The target is a DUF3757 domain-containing protein from Pseudomonas.

Target sequence: MRTLAHSLPLGTGLKATWVPLLLASLIACTTGTHLPNAIGMCPGVRSIEQVKQQEGYSYYAISPGGGWSGENPQAQEHYLKGLVFESAAILTVAQSPTRPEYHFVACDYVGPEPLAFLRLAKHFPDRPRAVGPNWTAQDYCEADSVEECQFTVLNPLP

Starting binder sequence: MVKEVRFRPEGGRLRATIETDDGVQTMRLPYDPDNEDASIEFARYLVAQEVGGEEISDDKYRFERA

Computed backbone of the complex, before any changes:
């Protein structure tokens, strides 16, 4: 608006055109920011990154949703490019004197070398629920692709 | 609490049988017969992660040859 609108100090001239924006802001406040339950899945292999460690490699994935990590102390650099998805599991570790109960999804990937194996894990505040027919009653899913081992993420944060 | 962890070579993998107070669970883990010590070390790490990262004393592990 500086362009002329006299520097229309109130942000200005066209402020009538801003009224709808302000109303939209009020409406947005009422819709909240918390998302409904979402569909999650294990990272695709192409999204996995590796970091050299003193022994072997650590791994992480930013998508889907970030927070995926794991390591293989026996890994060599070339293992990553040969990994393919094998299975997912939904797990709960019971509370102990030293830690609270927690939940995680484990995603297992295998390669052609005998020790070419990776488990990526992501923790969730509520236990995810298995989605689709490839999950067993024990919350284990063995499939050819990550899309066949989907799960519901309860109460996701934006 | 983990009572026992048994490893057994099976079909190119290492079958882990994990006995806990709540029952028995199994895992199929990577295994290199030409590097058995490294395979067992990695298997112990993966089992510990599965059951909560708690230290499992050495006397609870068993290795069975097929």
């Amino acid at each position: 608006m500086r362009t002329l609108a006299h520097s229309l100090p109130l942000g200005t001239g066209l402020k009538a055109t801003w009224v709808p924006l302000l109303l939209a802001s009020l409406i947005a406040c009422t819709t909240g920011t918390h998302l409904p339950n979402a569909i999650g899945m294990c990272p695709g292999v192409r999204s996995i990154e590796q970091v050299k460690q003193q022994e072997g490699y650590s791994y992480y994935a930013i998508s889907p949703g970030g927070g995926w990590s794991g390591e293989n102390p026996q890994a060599q650099e070339h293992y990553l490019k040969g990994l393919v998805f094998e299975s997912a599991a939904i797990l709960t570790v019971a509370q102990s004197p030293t830690r609270p109960e927690y939940h995680f999804v484990a995603c297992d990937y295998v390669g052609p070398e005998p020790l070419a194996f990776l488990r990526l894990a992501k923790h969730f505040p509520d236990r995810p629920r298995a989605v689709g027919p490839n999950w067993t009653a024990q919350d284990y899913c063995e499939a050819d692709s990550v899309e066949e081992c989907q799960f519901t993420v309860l109460n996701p944060l934006p | 609490m983990v009572k026992e962890v048994r490893f057994r070579p099976e079909g190119g993998r290492l079958r882990a049988t994990i006995e806990t107070d709540d029952g028995v669970q199994t895992m199929r883990l990577p295994y290199d017969p030409d590097n058995e010590d490294a395979s067992i070390e990695f298997a112990r790490y993966l089992v510990a992660q599965e059951v909560g990262g708690e230290e499992i004393s050495d006397d609870k592990y068993r290795f069975e040859r097929a």

All structures and binding effects described here are computed predictions, not measurements.

## Trial 1: position 30

The binder's loop residue Pro30 rests against target Leu115 and Phe117. Is a colleague right to expect poorer binding with alanine in place of Pro30?

Result: Yes, predicted binding is far weaker. Ala30 touches the same pair, and binder Leu29 also reaches Phe117, so contacts do not explain the loss. Proline's rigid ring may hold the loop in shape.

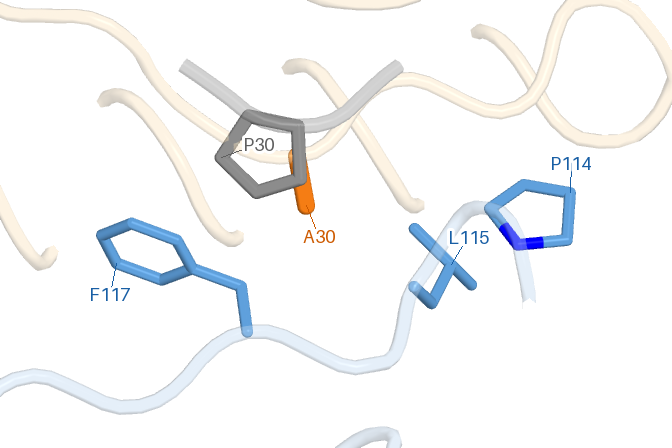
Alanine in place of Pro30 near target Pro114, Leu115 and Phe117, with the old side chain gray, the new one orange and target residues blue. Only one of the repeated predictions is pictured each time, with dashes for its possible hydrogen bonds; only those that persist from model to model count as bonds in the text.

## Trial 2: position 54

Consider aspartate in place of Glu54, a loop residue that hydrogen-bonds to target Ser96 and forms a salt bridge with Arg99. Does it raise, lower or preserve binding?

Result: It raises predicted binding and enters the working design. The shorter Asp54 makes no steady contact. Binder Ala38 now meets target Gln74, while Arg28 loses its salt bridge to target Glu142 and Tyr45 its hydrogen bond to target Glu71. These changes leave the gain unexplained.

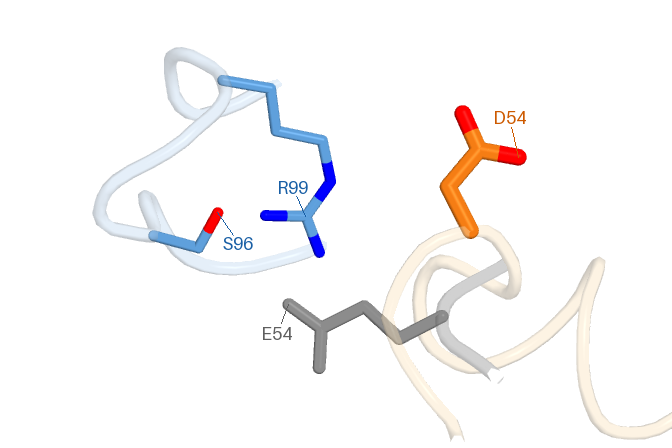
Aspartate in place of Glu54, with target Ser96 and Arg99.

## Trial 3: position 42

Phe42, on the binder's first helix, lies against target Asn72, Pro73, Gln74 and Phe117. With valine in place of Phe42, would the complex be more or less stable?

Result: Less stable, by prediction. Val42 keeps only Pro73 and Gln74, probably being too short to span the site.

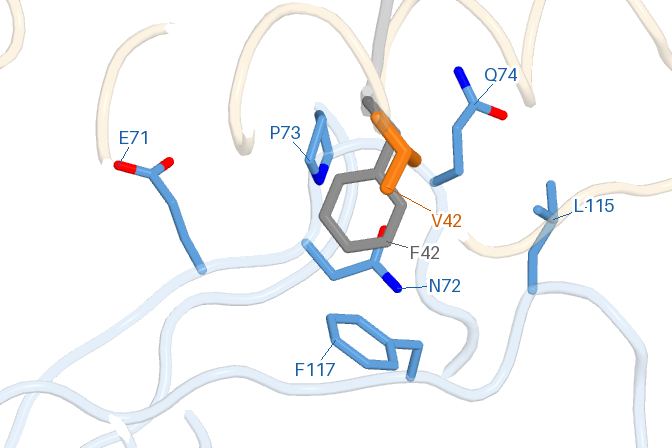
Valine in place of Phe42, with target Asn72, Pro73, Gln74 and Phe117.

## Trial 4: position 45

Tyr45, on the same helix, leans on target Glu71. Is methionine in place of Tyr45 predicted to strengthen or weaken binding?

Result: It is predicted to strengthen it, and the working design keeps it. Met45 touches both Glu71 and Pro73, and binder Asp54 gains a salt bridge to target Arg99. A flexible nonpolar chain may fit better against Pro73.

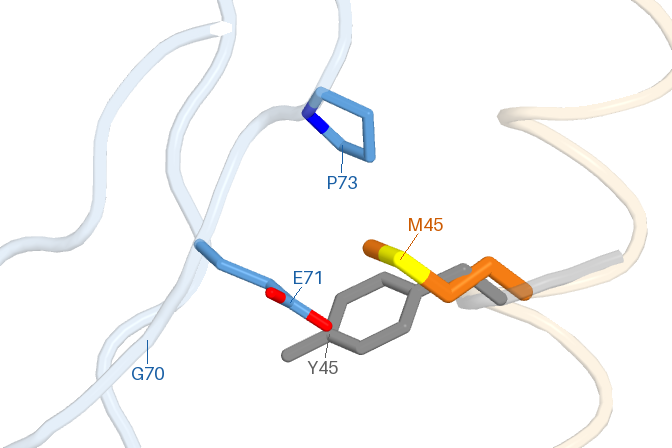
Methionine in place of Tyr45, with target Glu71 and Pro73.

## Trial 5: position 30

With arginine in place of Pro30, which sits on target Leu115 and Phe117, does the binder hold on more tightly?

Result: Seemingly not; its predicted grip loosens greatly, and no reliable binding arrangement emerges. A long, charged chain probably suits neither the nonpolar patch nor the loop's shape.

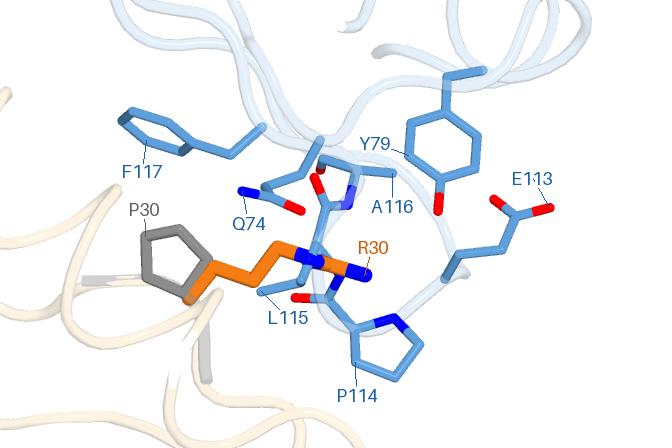
Arginine in place of Pro30, overlaid on the earlier pose near target Leu115 and Phe117.

## Trial 6: positions 30, 31 and 42

Pro30 contacts target Leu115 and Phe117, its loop neighbor Tyr31 grazes Pro114 and Leu115, and Phe42 covers Asn72, Pro73, Gln74 and Phe117. Does binding survive lysine in place of Pro30, tryptophan in place of Tyr31 and tyrosine in place of Phe42?

Result: No, predicted binding weakens sharply, and the binder's placement becomes uncertain. The earlier substitutions at Pro30 make lysine a likely cause, though the three effects cannot be separated.

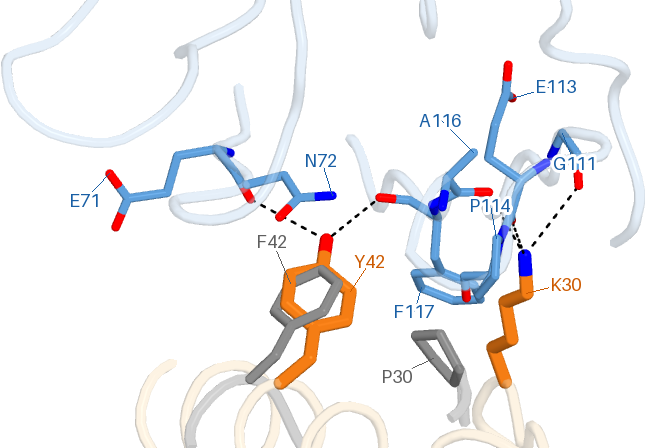
Tyrosine in place of Phe42 and lysine in place of Pro30, with target Glu71, Asn72, Pro114 and Phe117.

## Trial 7: positions 28, 31 and 42

Arg28, on the binder's third strand, currently has no steady partner; Tyr31 and Phe42 sit as before. Would binding be poorer, as a colleague suggests, with lysine in place of Arg28, phenylalanine in place of Tyr31 and tyrosine in place of Phe42?

Result: No, predicted binding is stronger, and all three join the working design. Lys28 forms a salt bridge with target Glu142, and Phe31 still grazes Pro114 and Leu115. Tyr42 packs against Asn72, Pro73 and Phe117 and hydrogen-bonds to the backbone of Glu71 and Phe117. The new polar contacts plausibly help, but no single mutation can take the credit.

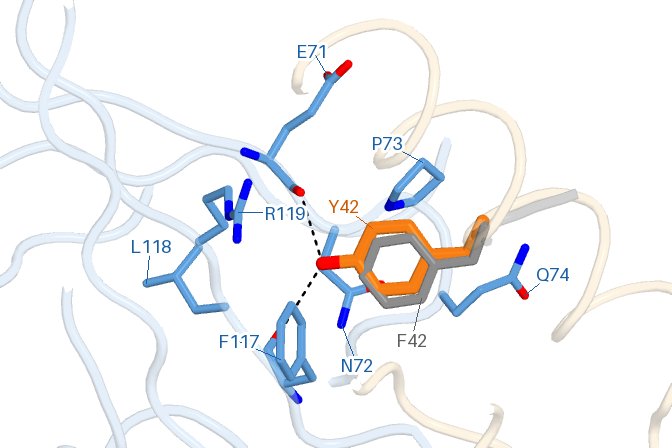
Tyrosine in place of Phe42, with target Glu71, Asn72, Pro73 and Phe117.

## Trial 8: position 63

Consider tyrosine in place of Phe63, a fourth-strand residue with no steady target contact. Does binding rise, fall or hold?

Result: Predicted binding holds about level, and the working design keeps Phe63. The added hydroxyl finds no target partner, which probably explains the indifference.

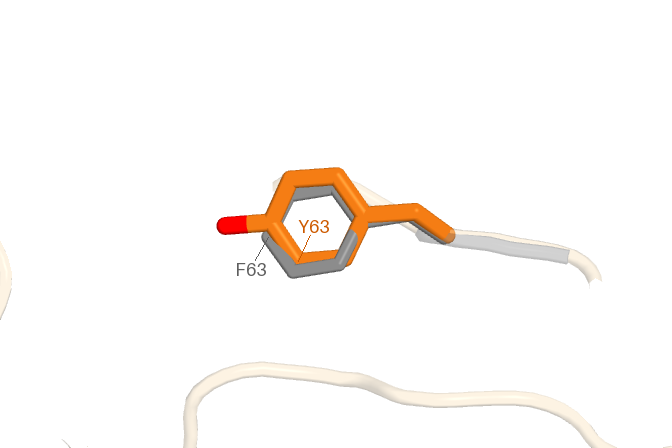
Tyrosine in place of Phe63, with no target residue close enough to draw.

## Trial 9: positions 13, 27 and 38

Arg13, on the second strand, forms a salt bridge with target Glu86. Met27, on the third, brushes target Arg119, and helical Ala38 touches target Gln74. Would the complex be more or less stable with glutamate in place of Arg13, asparagine in place of Met27 and isoleucine in place of Ala38?

Result: Far less stable, by prediction. Glu13 sits near the like-charged Glu86, Asn27 makes no steady contact, and Ile38 retains Gln74. Binder Tyr42 loses its hydrogen bond to Phe117, and Glu50 trades packing against target Leu91 for Arg119. Repulsion probably contributes, but the other mutations may too.

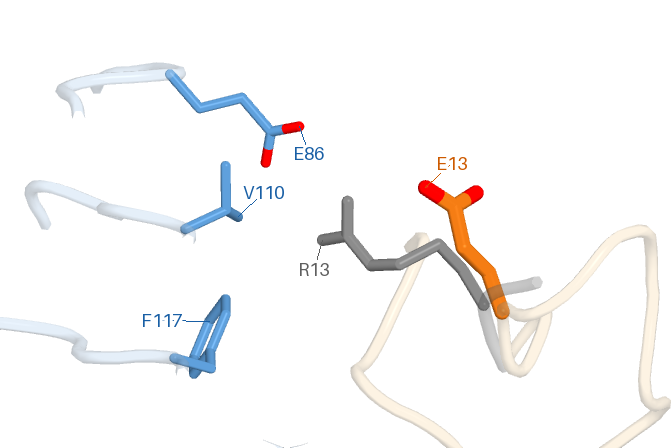
Glutamate in place of Arg13, with target Glu86, Val110 and Phe117.

## Trial 10: positions 38, 42 and 49

Along the first helix, Ala38 touches target Gln74, Tyr42 links Glu71 and Phe117, and Gln49 skims Phe104. Are aspartate in place of Ala38, valine in place of Tyr42 and phenylalanine in place of Gln49 predicted to strengthen or weaken binding?

Result: They are predicted to weaken it greatly. The binder docks differently, with Asp38 lacking a steady partner, Val42 on target Leu115, and Phe49 on Glu71 and Pro73. Losing the ring at 42 probably contributes, since valine alone was unfavorable earlier.

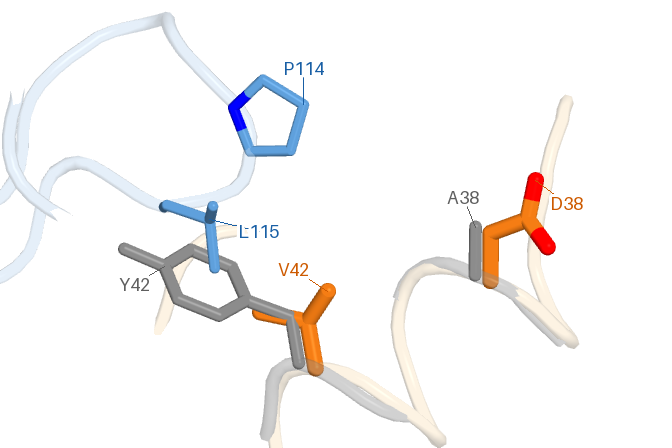
Valine in place of Tyr42 and aspartate in place of Ala38 near target Pro114 and Leu115, with the old binder overlaid on the new pose.

## Trial 11: position 51

Helical Val51 only skims target Val93 and Arg99. Does asparagine in place of Val51 give a tighter hold?

Result: Seemingly not; the predicted grip stays similar, and Val51 remains. Asn51 makes a backbone hydrogen bond to Arg99, but this peripheral contact appears to add little.

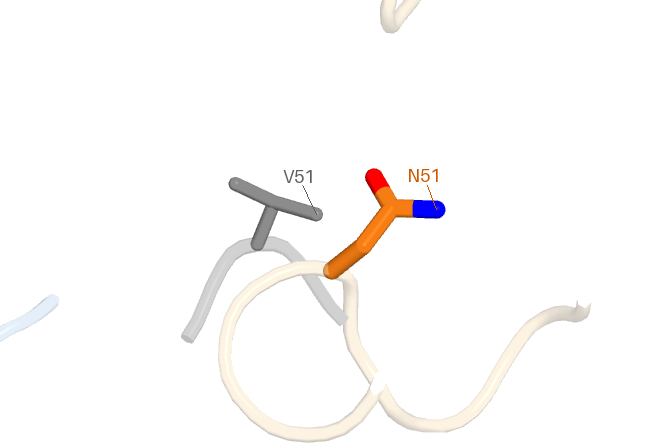
Asparagine in place of Val51, with no target residue close enough to draw.

## Trial 12: position 50

Helical Glu50 packs against target Leu91 and forms a salt bridge with Arg119. Does binding survive arginine in place of Glu50?

Result: No, predicted binding falls steeply. Arg50 still touches Leu91 but brings positive charge close to Arg119, probably turning attraction into repulsion.

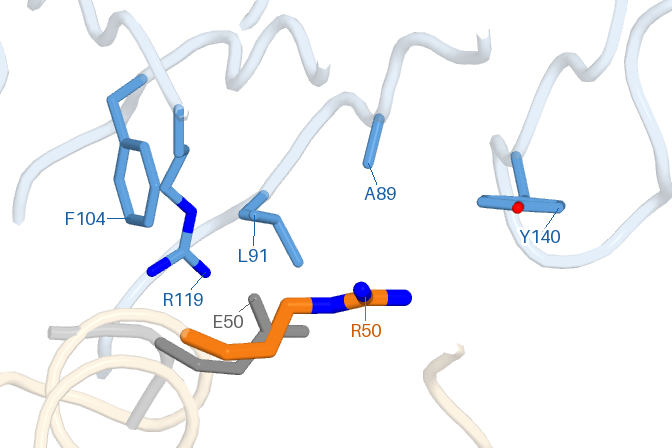
Arginine in place of Glu50, with target Leu91, Phe104 and Arg119.

## Trial 13: position 50

A colleague expects poorer binding with aspartate in place of Glu50, the partner of target Leu91 and Arg119. Is that so?

Result: No, predicted binding is comparable, and Glu50 stays. Asp50 gives up Leu91 but keeps the salt bridge, suggesting that charge matters more than length here.

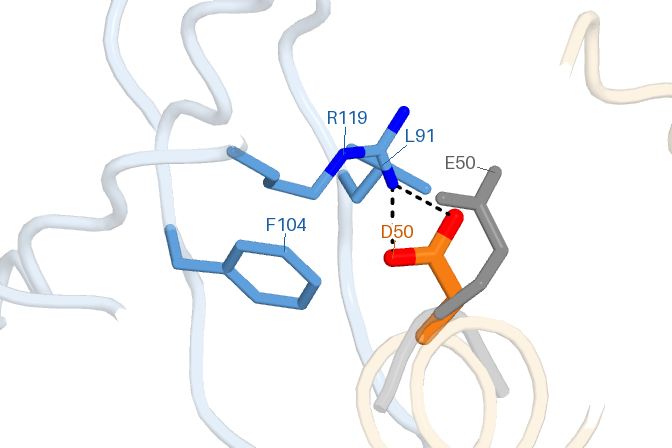
Aspartate in place of Glu50, with target Leu91, Phe104 and Arg119.

## Trial 14: position 32

Consider glycine in place of Asp32, a loop residue lying against target Pro114 and Leu115. Does it raise, lower or preserve binding?

Result: It lowers predicted binding greatly, leaving no dependable model of the complex. Glycine removes the side chain and may make the loop too flexible.

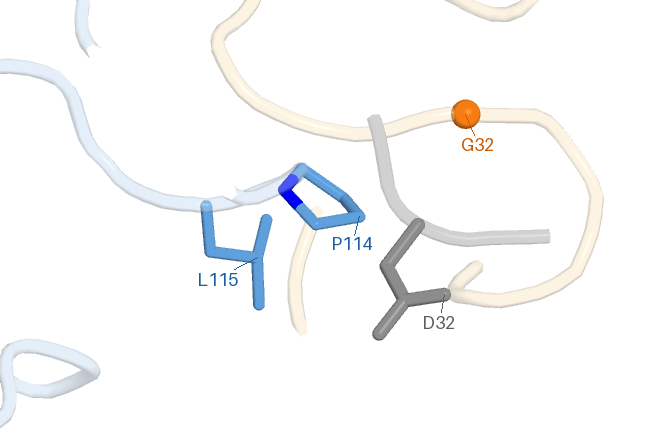
Glycine in place of Asp32, overlaid on the earlier pose near target Pro114 and Leu115.

## Trial 15: positions 39, 42 and 51

Helical Ser39 brushes target Leu115, Tyr42 links Glu71 and Phe117, and Val51 skims Val93 and Arg99. Would the complex be more or less stable with asparagine in place of Ser39, histidine in place of Tyr42 and leucine in place of Val51?

Result: Much less stable, by prediction, with no trustworthy placement of the binder. Histidine may be too short to reproduce tyrosine's hydrogen bonds, though none of these mutations is tested alone.

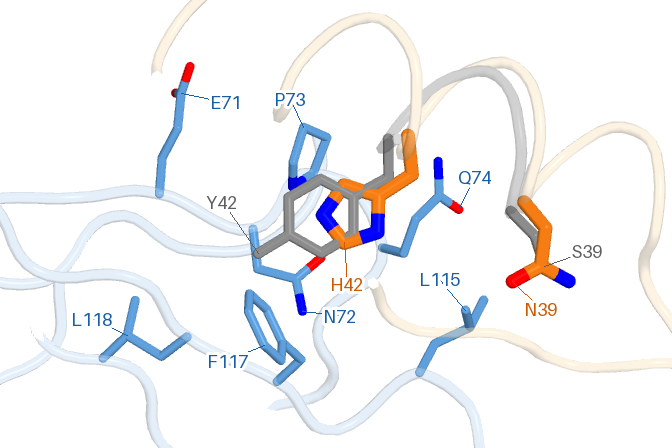
Histidine in place of Tyr42 and asparagine in place of Ser39, overlaid on the earlier pose near target Glu71, Leu115 and Phe117.

## Trial 16: position 46

Leu46, within the first helix, presses against target Phe117. Is proline in place of Leu46 predicted to strengthen or weaken binding?

Result: It is predicted to weaken it severely, and the binder's position becomes unclear. Proline lacks a backbone hydrogen-bond donor and probably distorts the helix carrying Tyr42, Met45 and Glu50.

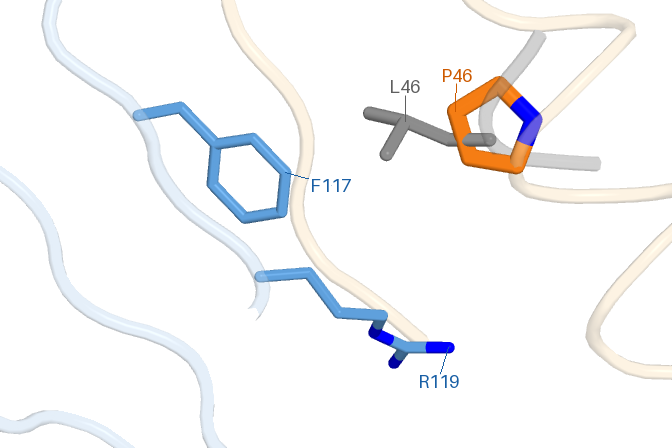
Proline in place of Leu46, with target Phe117 and Arg119.

## Trial 17: position 13

Arg13 pairs with target Glu86. Does the binder hold on more tightly with just glutamate in place of Arg13?

Result: Seemingly not; its predicted grip loosens. The binder shifts, and Glu13 only brushes target Met1. Binder Glu41 gains a hydrogen bond to target Gln74, but the bonds from Lys28 to target Glu142 and from Tyr42 to target Glu71 disappear. Reversing the charge near Glu86 likely drives the shift. The loss is smaller than in trial 9, suggesting that the other mutations there add harm.

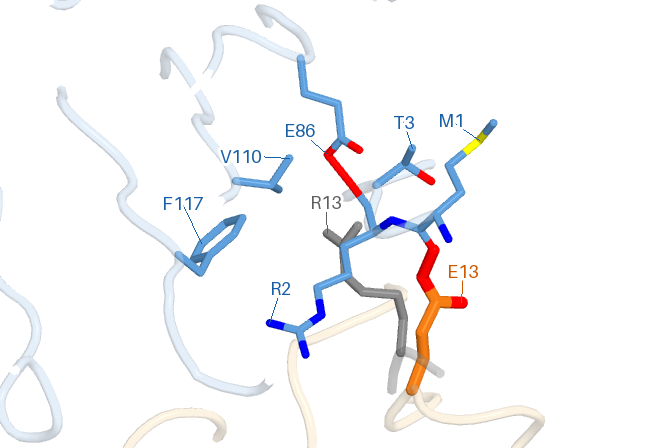
Glutamate in place of Arg13, with target Met1, Glu86 and Phe117.

## What this target wants

The best design comes from trial 7 and carries Lys28, Phe31, Tyr42, Met45 and Asp54. It is predicted to bind far better than the starting design, through a confidently modelled interface.

Final binder sequence: MVKEVRFRPEGGRLRATIETDDGVQTMKLPFDPDNEDASIEYARMLVAQEVGGDEISDDKYRFERA

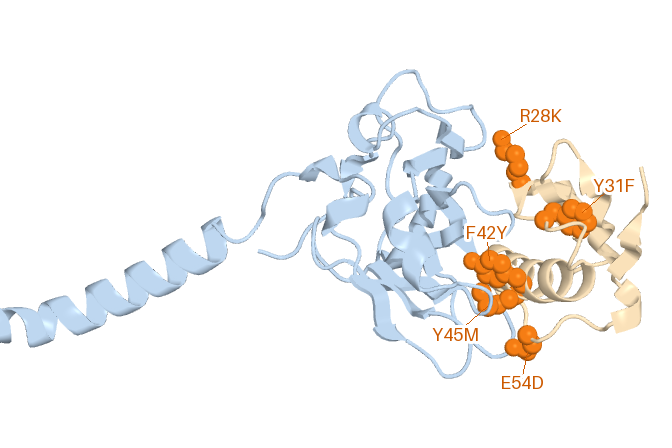
The final complex, with the target pale blue, the binder pale orange and side chains that differ from the start as orange spheres.

The predictions favor close packing around target Pro114, Leu115 and Phe117, supplied by the binder's Pro30, Asp32 and Leu46. Position 42 suits a large aromatic ring, with tyrosine also able to hydrogen-bond to the target backbone. Beside it, flexible Met45 covers target Glu71 and Pro73, and Ala38 meets Gln74.

They also favor complementary charges: a positive side chain at binder position 13 for target Glu86, a negative one of either length at 50 for Arg119 and, less certainly, lysine at 28 for Glu142. Aspartate is preferred to glutamate at 54 for unclear reasons; in the final model, target Arg99 instead makes a backbone hydrogen bond with binder Gly52. Positions 51 and 63 tolerate the single substitutions tried.

The predictions argue against replacing Pro30, putting glycine at 32, shrinking the ring at 42 to valine, placing proline in the helix at 46, or reversing the charge at 13 or 50.